# Engineering an antibody Fv against a DUF6440 protein

The target is a DUF6440 domain-containing protein from Bacillota: MFKKDSDKNKDSKKRFEEIHSENGVANGNRIIVDNETGVHYLFSWSGYSGGITPLLDKDGKPTIKPINE

The starting binder is an antibody Fv: VH: QVQLVQSGAEVKKPGESVKVSCKASGYTSTNKTIHWVRQAPGQGLEWMGWINIRDGKSQYNEKFKGRVTITADKSTSTAYMELSSLRSEDTAVYYCARTIRDDDYWGQGTTVTVSS VL: DIQMTQSPSSLSASVGDRVTITCKASQNIYKELAWYQQKPGKAPKLLISSASRLASGVPSRFSGSGSGTDFTLTISSLQPEDFATYFCQQNFQEPTTFGQGTKVEIK

The two are predicted to dock like this:
């Protein structure tokens, strides 16, 4: 009964989570983390065009957070 | 309700190995990731690695490369951390922990003392 | 590895005081920072995740702020049960790393 409502809250945290955004007038950068793999991504856009790449650390490797799920 | 229960304290000599267990109980789970963290006396916390009990995937802190092995037995919901070639600086309290939706659950800690 | 530096190392305060603890990361970790409380002989307890998100059951006198490299934990009105050591943790990049701790003592 009461615990059934709390099970829905597990789905409130999306797999892909935005942790940062930088916005200009018609461009921007966003950092998105995949909470399943821990990999961070840079999404960069200008107008209607955009691209996504793994966010690389100082050694040229993907930035990976610890997995909690 | 969620509970992590660890094995008891250990006294070891340099060069020996130690294996600490962490039994998870009181939950039905879609998330079975267990982290291992240690704390030397009077010091901060140091992350050692994690394991997903369900599928056996793991990740280690490179600091412990070659000395730590993290394993799991999903039938008993138990994670294990084995640290080999023990040194006096490995004297610490060893914790297992997990996070579920911004809540944390920690074992009670296992004291490992490494002395001549 | 990302180094986390806390300030101060210790402080003395009275019940009812406003307490502020800072944490500095050696590189941008955006908002991927947690705060923990630890009492002697006990495991750490999560207080705050994602720089400012209060964990379940944590009193509202605790708050977190900051992003990038500079973060703050605030206790708005210190209570007797708040005398403990506090740690920050970055969760941006493995290996996850912790600050050295800030001990809050009764004056």

Numbering is sequential along each chain. Binder residues are marked HC (heavy chain) or LC (light chain), and unmarked residues belong to the target.

The site combines a strand surface, including Ile19, His20, Ile31 and His40, with loop residues Leu55 and Asp57 and a tail running from Thr63 to Glu69. The LC covers the strands and the start of the tail, while the HC meets its end.

All structures and binding effects here are computed, and confirming them would take experiments. Each mutant is made from and compared with the best design so far, the incumbent, which is replaced only by an improvement.

## 1. LC p.Glu94Asp

LC Glu94 lies against Ile64, Lys65 and Pro66, sharing a backbone hydrogen bond with Ile64. Built from the starting design, the aspartate mutant is predicted to be the weaker binder. It yields no reliable pose. Since the charge is conserved, the shorter reach is a plausible cause.

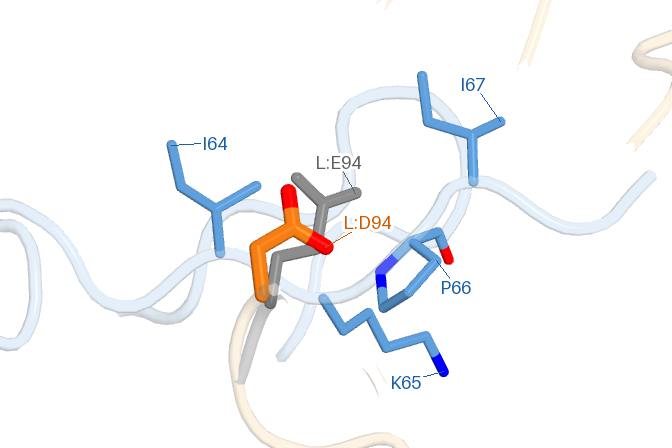
LC p.Glu94Asp beside target Ile64 to Ile67, with the old side chain in gray, the new one in orange and target residues in blue. In every panel, a dashed line is a polar contact in that particular model; the description keeps to bonds found in a majority of the models.

## 2. LC p.Phe92Leu

LC Phe92 rests against Ile19, His40, Leu55 and Thr63. The takeaway for leucine is that predicted binding deteriorates. The new contacts are uncertain, but a smaller, branched group may cover this patch less well than a flat ring.

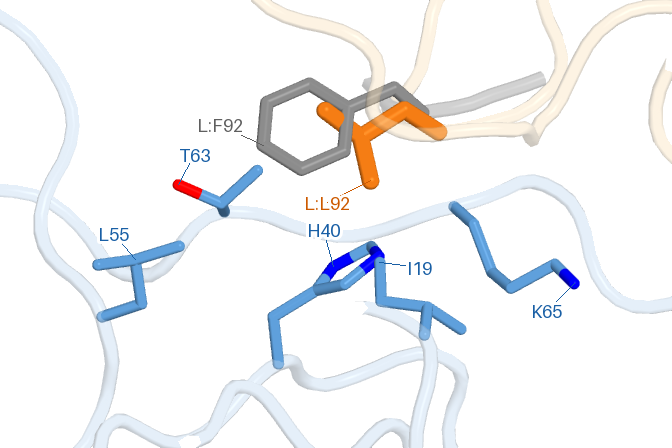
LC p.Phe92Leu, laid onto the earlier pose, with target Ile19, His40, Leu55 and Thr63.

## 3. HC p.Thr33Trp

HC Thr33 only grazes Ile67, Asn68 and Glu69. The tryptophan mutant is expected to keep roughly the incumbent's affinity. The indole packs against Ile67 and Glu69, and the pose shifts: HC Arg98 gains a salt bridge to Glu69, and LC Arg53 leaves the like-charged Lys13. These seemingly favorable changes do not explain the level result.

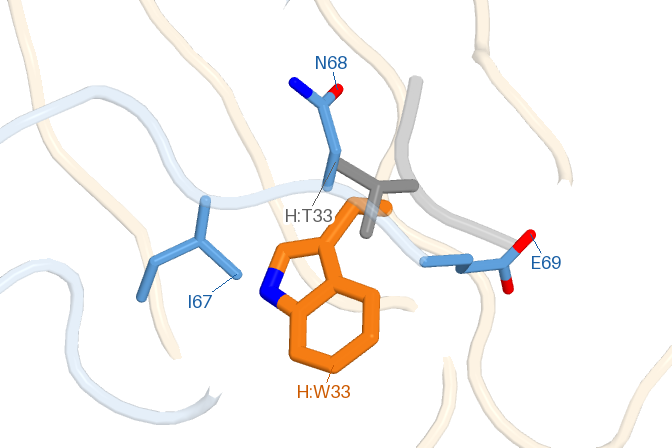
HC p.Thr33Trp with target Ile67, Asn68 and Glu69.

## 4. LC p.Phe92Tyr

This mutation adds a hydroxyl to the ring that meets Ile19, His40, Leu55 and Thr63. Its computed consequence is that binding holds. Tyrosine loses Leu55 but keeps the other partners, suggesting that an aromatic ring is the main requirement.

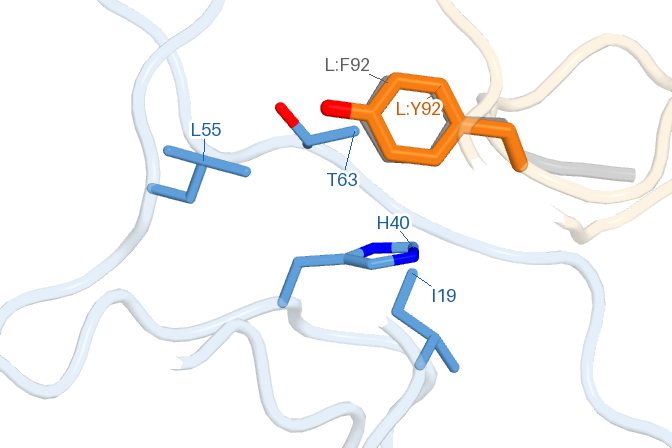
LC p.Phe92Tyr with target Ile19, His40, Leu55 and Thr63.

## 5. LC p.Gln93Trp

LC Gln93 hydrogen-bonds to Asp57 and leans on Thr63. Set against the incumbent, the tryptophan mutant is the weaker binder in the prediction. No dependable pose emerges, but a bulky, rigid indole probably cannot reproduce the flexible amide's polar contact.

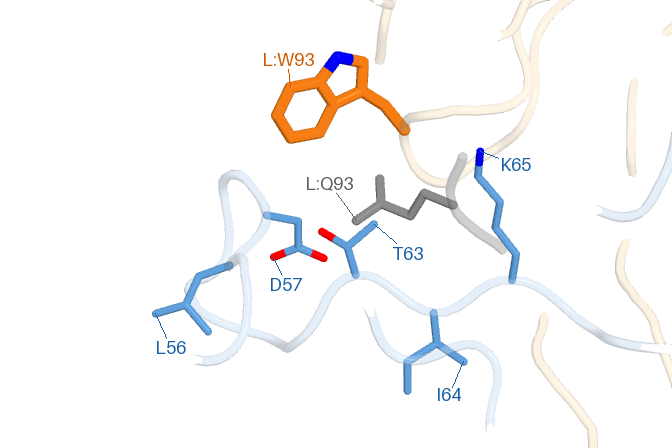
LC p.Gln93Trp with target Leu56, Asp57 and Thr63 to Lys65.

## 6. LC p.Asn91Ser

LC Asn91 makes glancing contact with Lys65 and Pro66. The takeaway for serine is that modelled binding holds steady. Serine touches the same residues just as lightly. Elsewhere, HC Arg101 gains a backbone hydrogen bond to Glu69 and LC Arg53 loses its salt bridge to Glu17, changes that may offset each other.

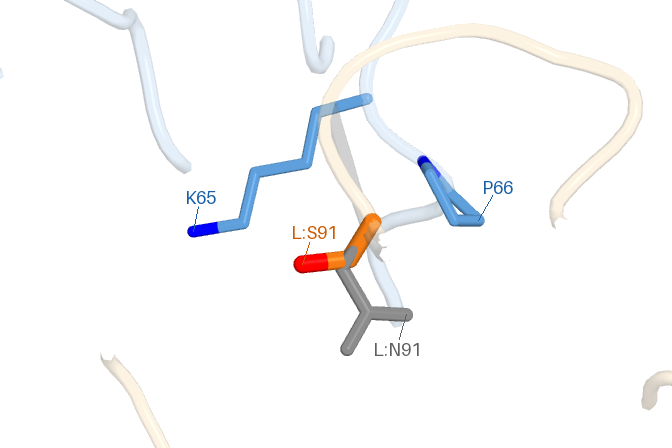
LC p.Asn91Ser with target Lys65 and Pro66.

## 7. HC p.Thr30Ser

HC Thr30 has no lasting contact with the target. The serine mutant is predicted to retain about the same affinity. Serine also finds no steady partner, so the missing methyl group probably matters little.

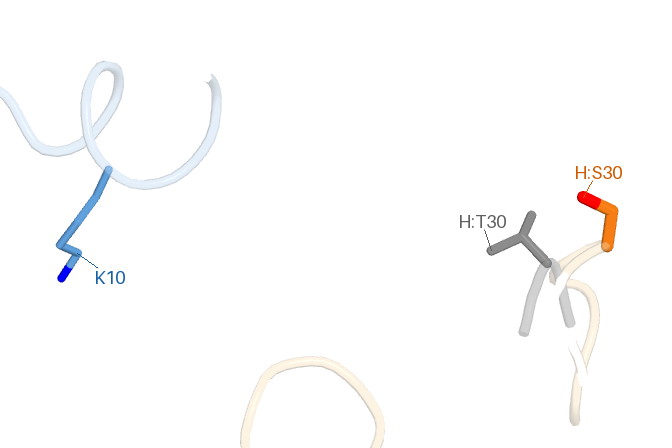
HC p.Thr30Ser with target Lys10.

## 8. LC p.Tyr30Phe

LC Tyr30 covers Ile19, His20 and Ile31. When its hydroxyl is removed, computed binding holds. Phenylalanine covers the same residues, implying that the ring does the work on this largely nonpolar surface.

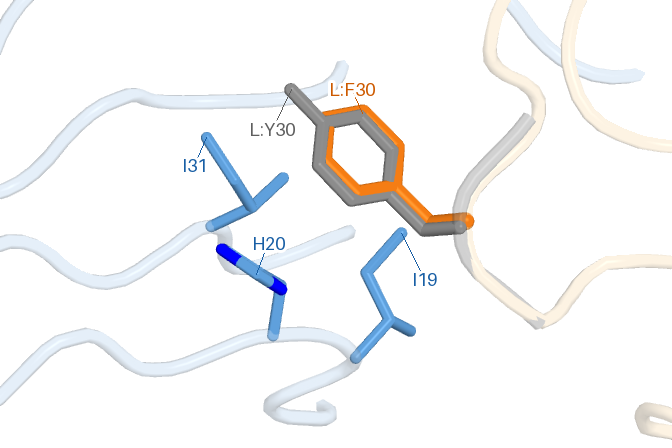
LC p.Tyr30Phe with target Ile19, His20 and Ile31.

## 9. LC p.Lys31Arg

LC Lys31 lies against Ile19. The arginine mutant, built from the incumbent, is modelled as neither stronger nor weaker. It keeps that packing and adds a hydrogen bond to the Glu18 backbone. However, the salt bridge from LC Arg53 to Glu17 disappears, perhaps cancelling the gain.

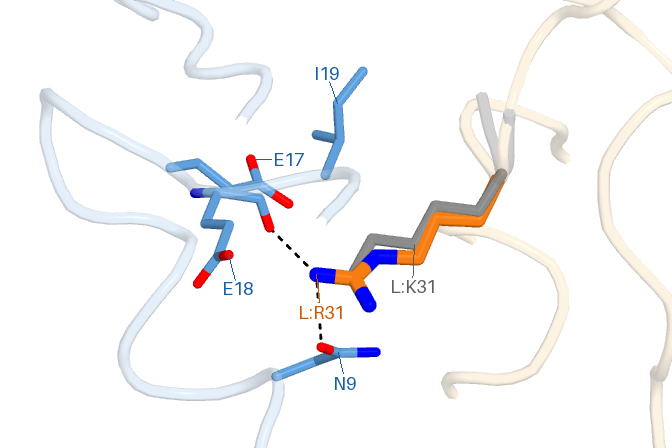
LC p.Lys31Arg with target Glu17, Glu18 and Ile19.

## 10. HC p.Thr33Val

HC Thr33, which skims Ile67, Asn68 and Glu69, now trades its hydroxyl for a methyl group. The takeaway is that predicted binding improves, and this mutant becomes the incumbent.

Valine settles against those same residues, although LC Arg53 loses its bridge to Glu17. Since tryptophan brings no gain here, the likely advantage is a compact nonpolar shape that fits the tail without shifting the pose.

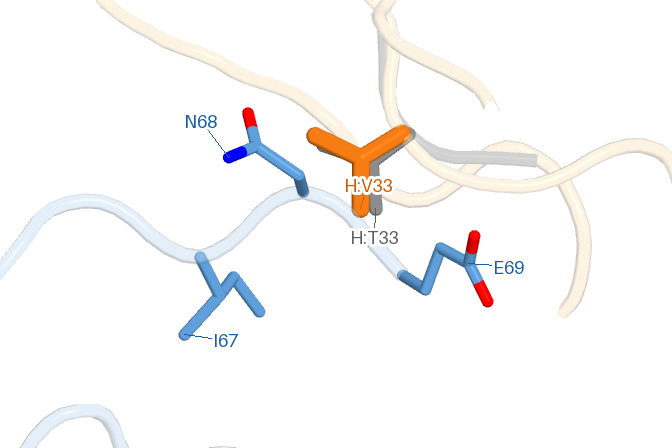
HC p.Thr33Val with target Ile67, Asn68 and Glu69.

## 11. LC p.Phe92Ile

In the new incumbent, LC Phe92 contacts His40, Leu55 and Thr63. The isoleucine mutant is expected to lose a great deal of affinity. It cannot be placed on the target with confidence. Taken with leucine and tyrosine, it suggests that hydrophobicity alone cannot replace an aromatic face.

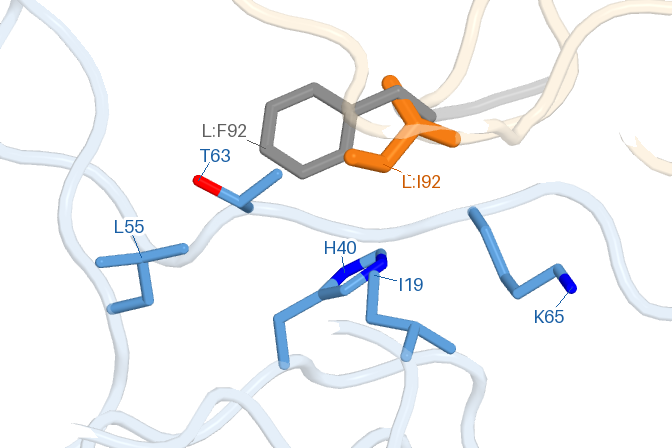
LC p.Phe92Ile, laid onto the earlier pose, with target Ile19, His40, Leu55 and Thr63.

## 12. HC p.Asn31Arg

HC Asn31 touches Glu69 in the starting design but has no steady partner in the incumbent. The computed consequence of arginine is that binding improves greatly, making this mutant the incumbent.

Arginine packs against Glu36 and hydrogen-bonds to the backbones of Glu36 and Asn68. The pose shifts, and HC Thr99 gains a backbone-to-backbone hydrogen bond with Glu69. The long, positive side chain probably suits this acidic region and reaches carbonyls that asparagine cannot.

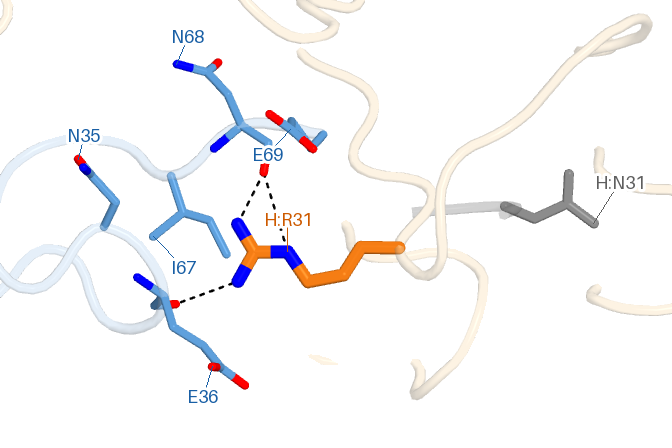
HC p.Asn31Arg, with the old binder laid onto the new pose, beside target Asn35, Glu36 and Ile67 to Glu69.

## 13. LC p.Glu94Val

LC Glu94 still lies along Ile64, Lys65 and Pro66. Built from the incumbent, the valine mutant is predicted to be the weaker binder.

Valine keeps the backbone hydrogen bond to Ile64 but packs only against Lys65 and Pro66. In the shifted pose, HC Arg31 loses its hydrogen bonds to Glu36 and Asn68. New contacts, from HC Arg31 and HC Lys32 to Glu69 and from LC Asn91 to Pro66, apparently do not compensate. As with aspartate, the side chain may be too short.

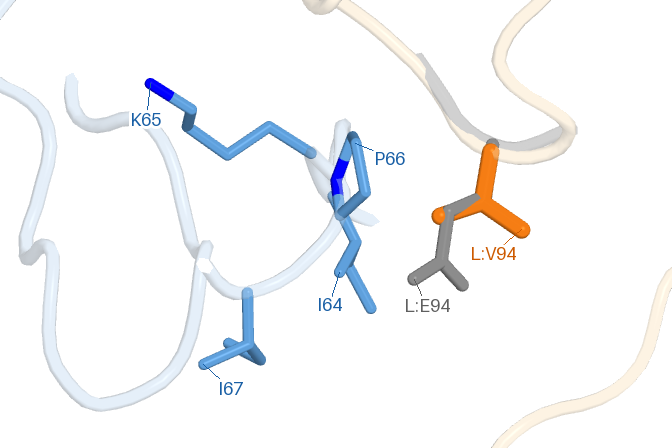
LC p.Glu94Val with target Ile64 to Ile67.

## 14. HC p.Lys32Leu

HC Lys32 only brushes Glu69. The takeaway for leucine is that modelled binding improves, and the mutant takes over as incumbent. Leucine makes equally slight contact, while HC Trp50 gains packing against Pro66. The local contacts do not explain the benefit, which may come indirectly from how the loop sits.

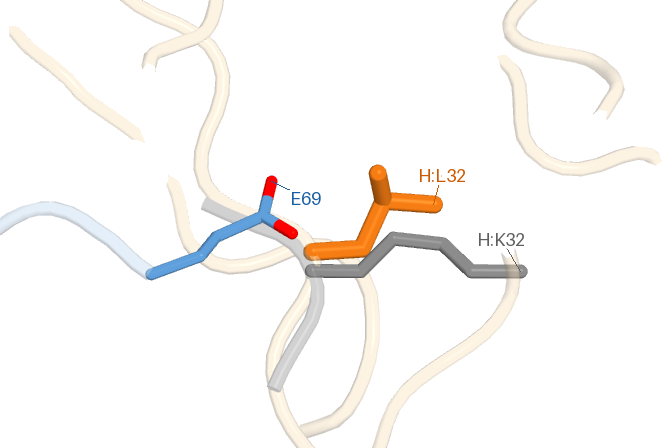
HC p.Lys32Leu with target Glu69.

## 15. HC p.Arg98Gly

In this incumbent, HC Arg98 forms a salt bridge with Glu69. The glycine mutant is predicted to lose much of its affinity. Glycine makes no stable target contact. The missing charge pair is the likely cause, possibly compounded by a more flexible loop.

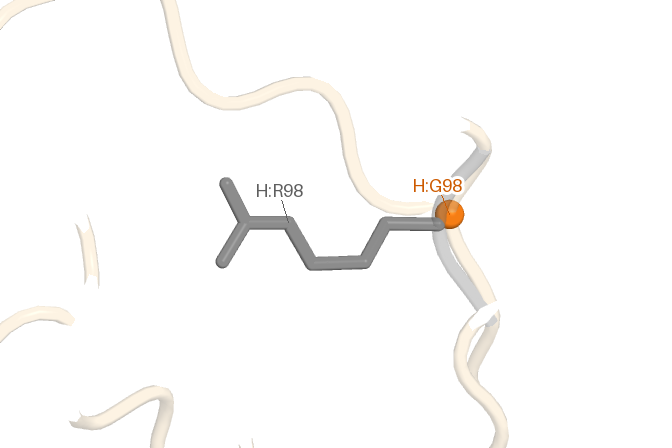
HC p.Arg98Gly, with the old binder laid onto the new pose and no target residue near enough to draw.

## 16. LC p.Tyr30Phe

LC Tyr30 still covers Ile19, His20 and Ile31, and phenylalanine is now tested alongside the accumulated HC mutations. The computed consequence is that binding holds. The ring keeps its partners, again suggesting that the hydroxyl is dispensable.

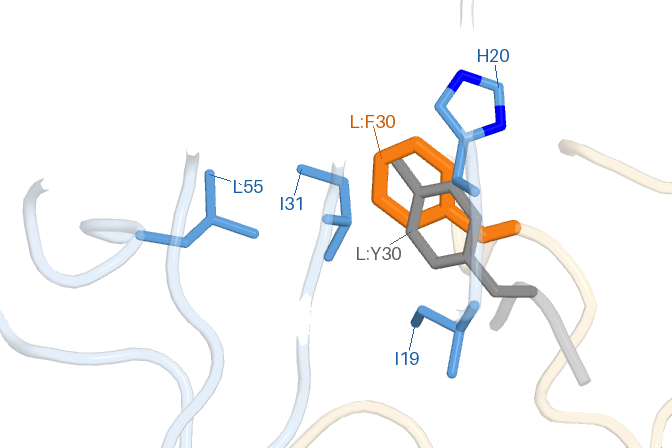
LC p.Tyr30Phe with target Ile19, His20, Ile31 and Leu55.

## 17. HC p.Arg98Gln

HC Arg98, the salt-bridge partner of Glu69, becomes a neutral amide. Compared with the incumbent, this mutant is predicted to be a far weaker binder. Glutamine scarcely reaches Glu69, although HC Ser29 now packs against that residue and hydrogen-bonds to it. Together with glycine, this points to a need for arginine's charge and reach.

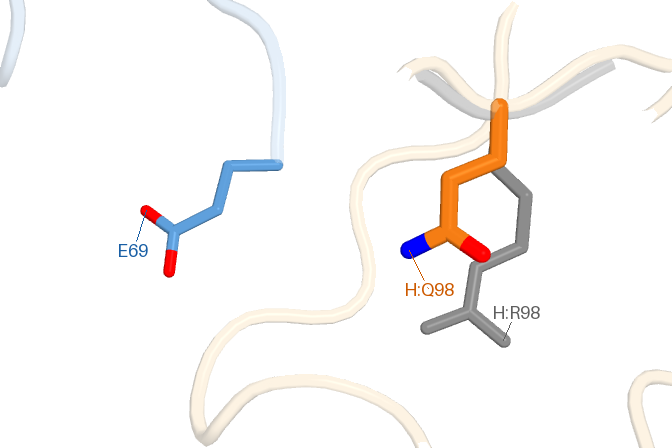
HC p.Arg98Gln with target Glu69.

## The final design

The best design is mutant 14, which carries HC p.Asn31Arg, HC p.Lys32Leu and HC p.Thr33Val, all in the first HC binding loop. It has a confidently modelled interface and is predicted to bind far better than the starting Fv.

Its sequence is: VH: QVQLVQSGAEVKKPGESVKVSCKASGYTSTRLVIHWVRQAPGQGLEWMGWINIRDGKSQYNEKFKGRVTITADKSTSTAYMELSSLRSEDTAVYYCARTIRDDDYWGQGTTVTVSS VL: DIQMTQSPSSLSASVGDRVTITCKASQNIYKELAWYQQKPGKAPKLLISSASRLASGVPSRFSGSGSGTDFTLTISSLQPEDFATYFCQQNFQEPTTFGQGTKVEIK

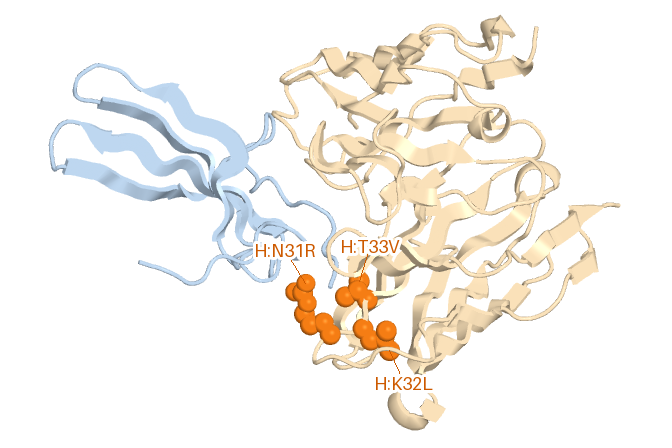
The whole final complex, with the target in pale blue, the binder in pale orange and the side chains that differ from the start as orange spheres.

## What this target wants from a binder

The predictions favor a close grip on the target's tail. They prefer arginine at HC 98 to pair with Glu69, arginine at HC 31 to reach the Glu36 and Asn68 backbones, compact nonpolar valine at HC 33, and leucine over lysine at HC 32. HC His35, HC Trp50, HC Thr99 and LC Glu32 also hold the tail, though no mutant tests them.

On the LC, the predictions favor an aromatic ring at position 92, hydrogen-bonding glutamine at 93 and the length of glutamate at 94. Tyrosine and phenylalanine serve about equally at LC 30, and the salt bridge from LC Arg53 to Glu17 appears expendable. The changes they disfavor are aliphatic residues at LC 92, a bulky ring at LC 93, shorter side chains at LC 94 and neutral replacements at HC 98.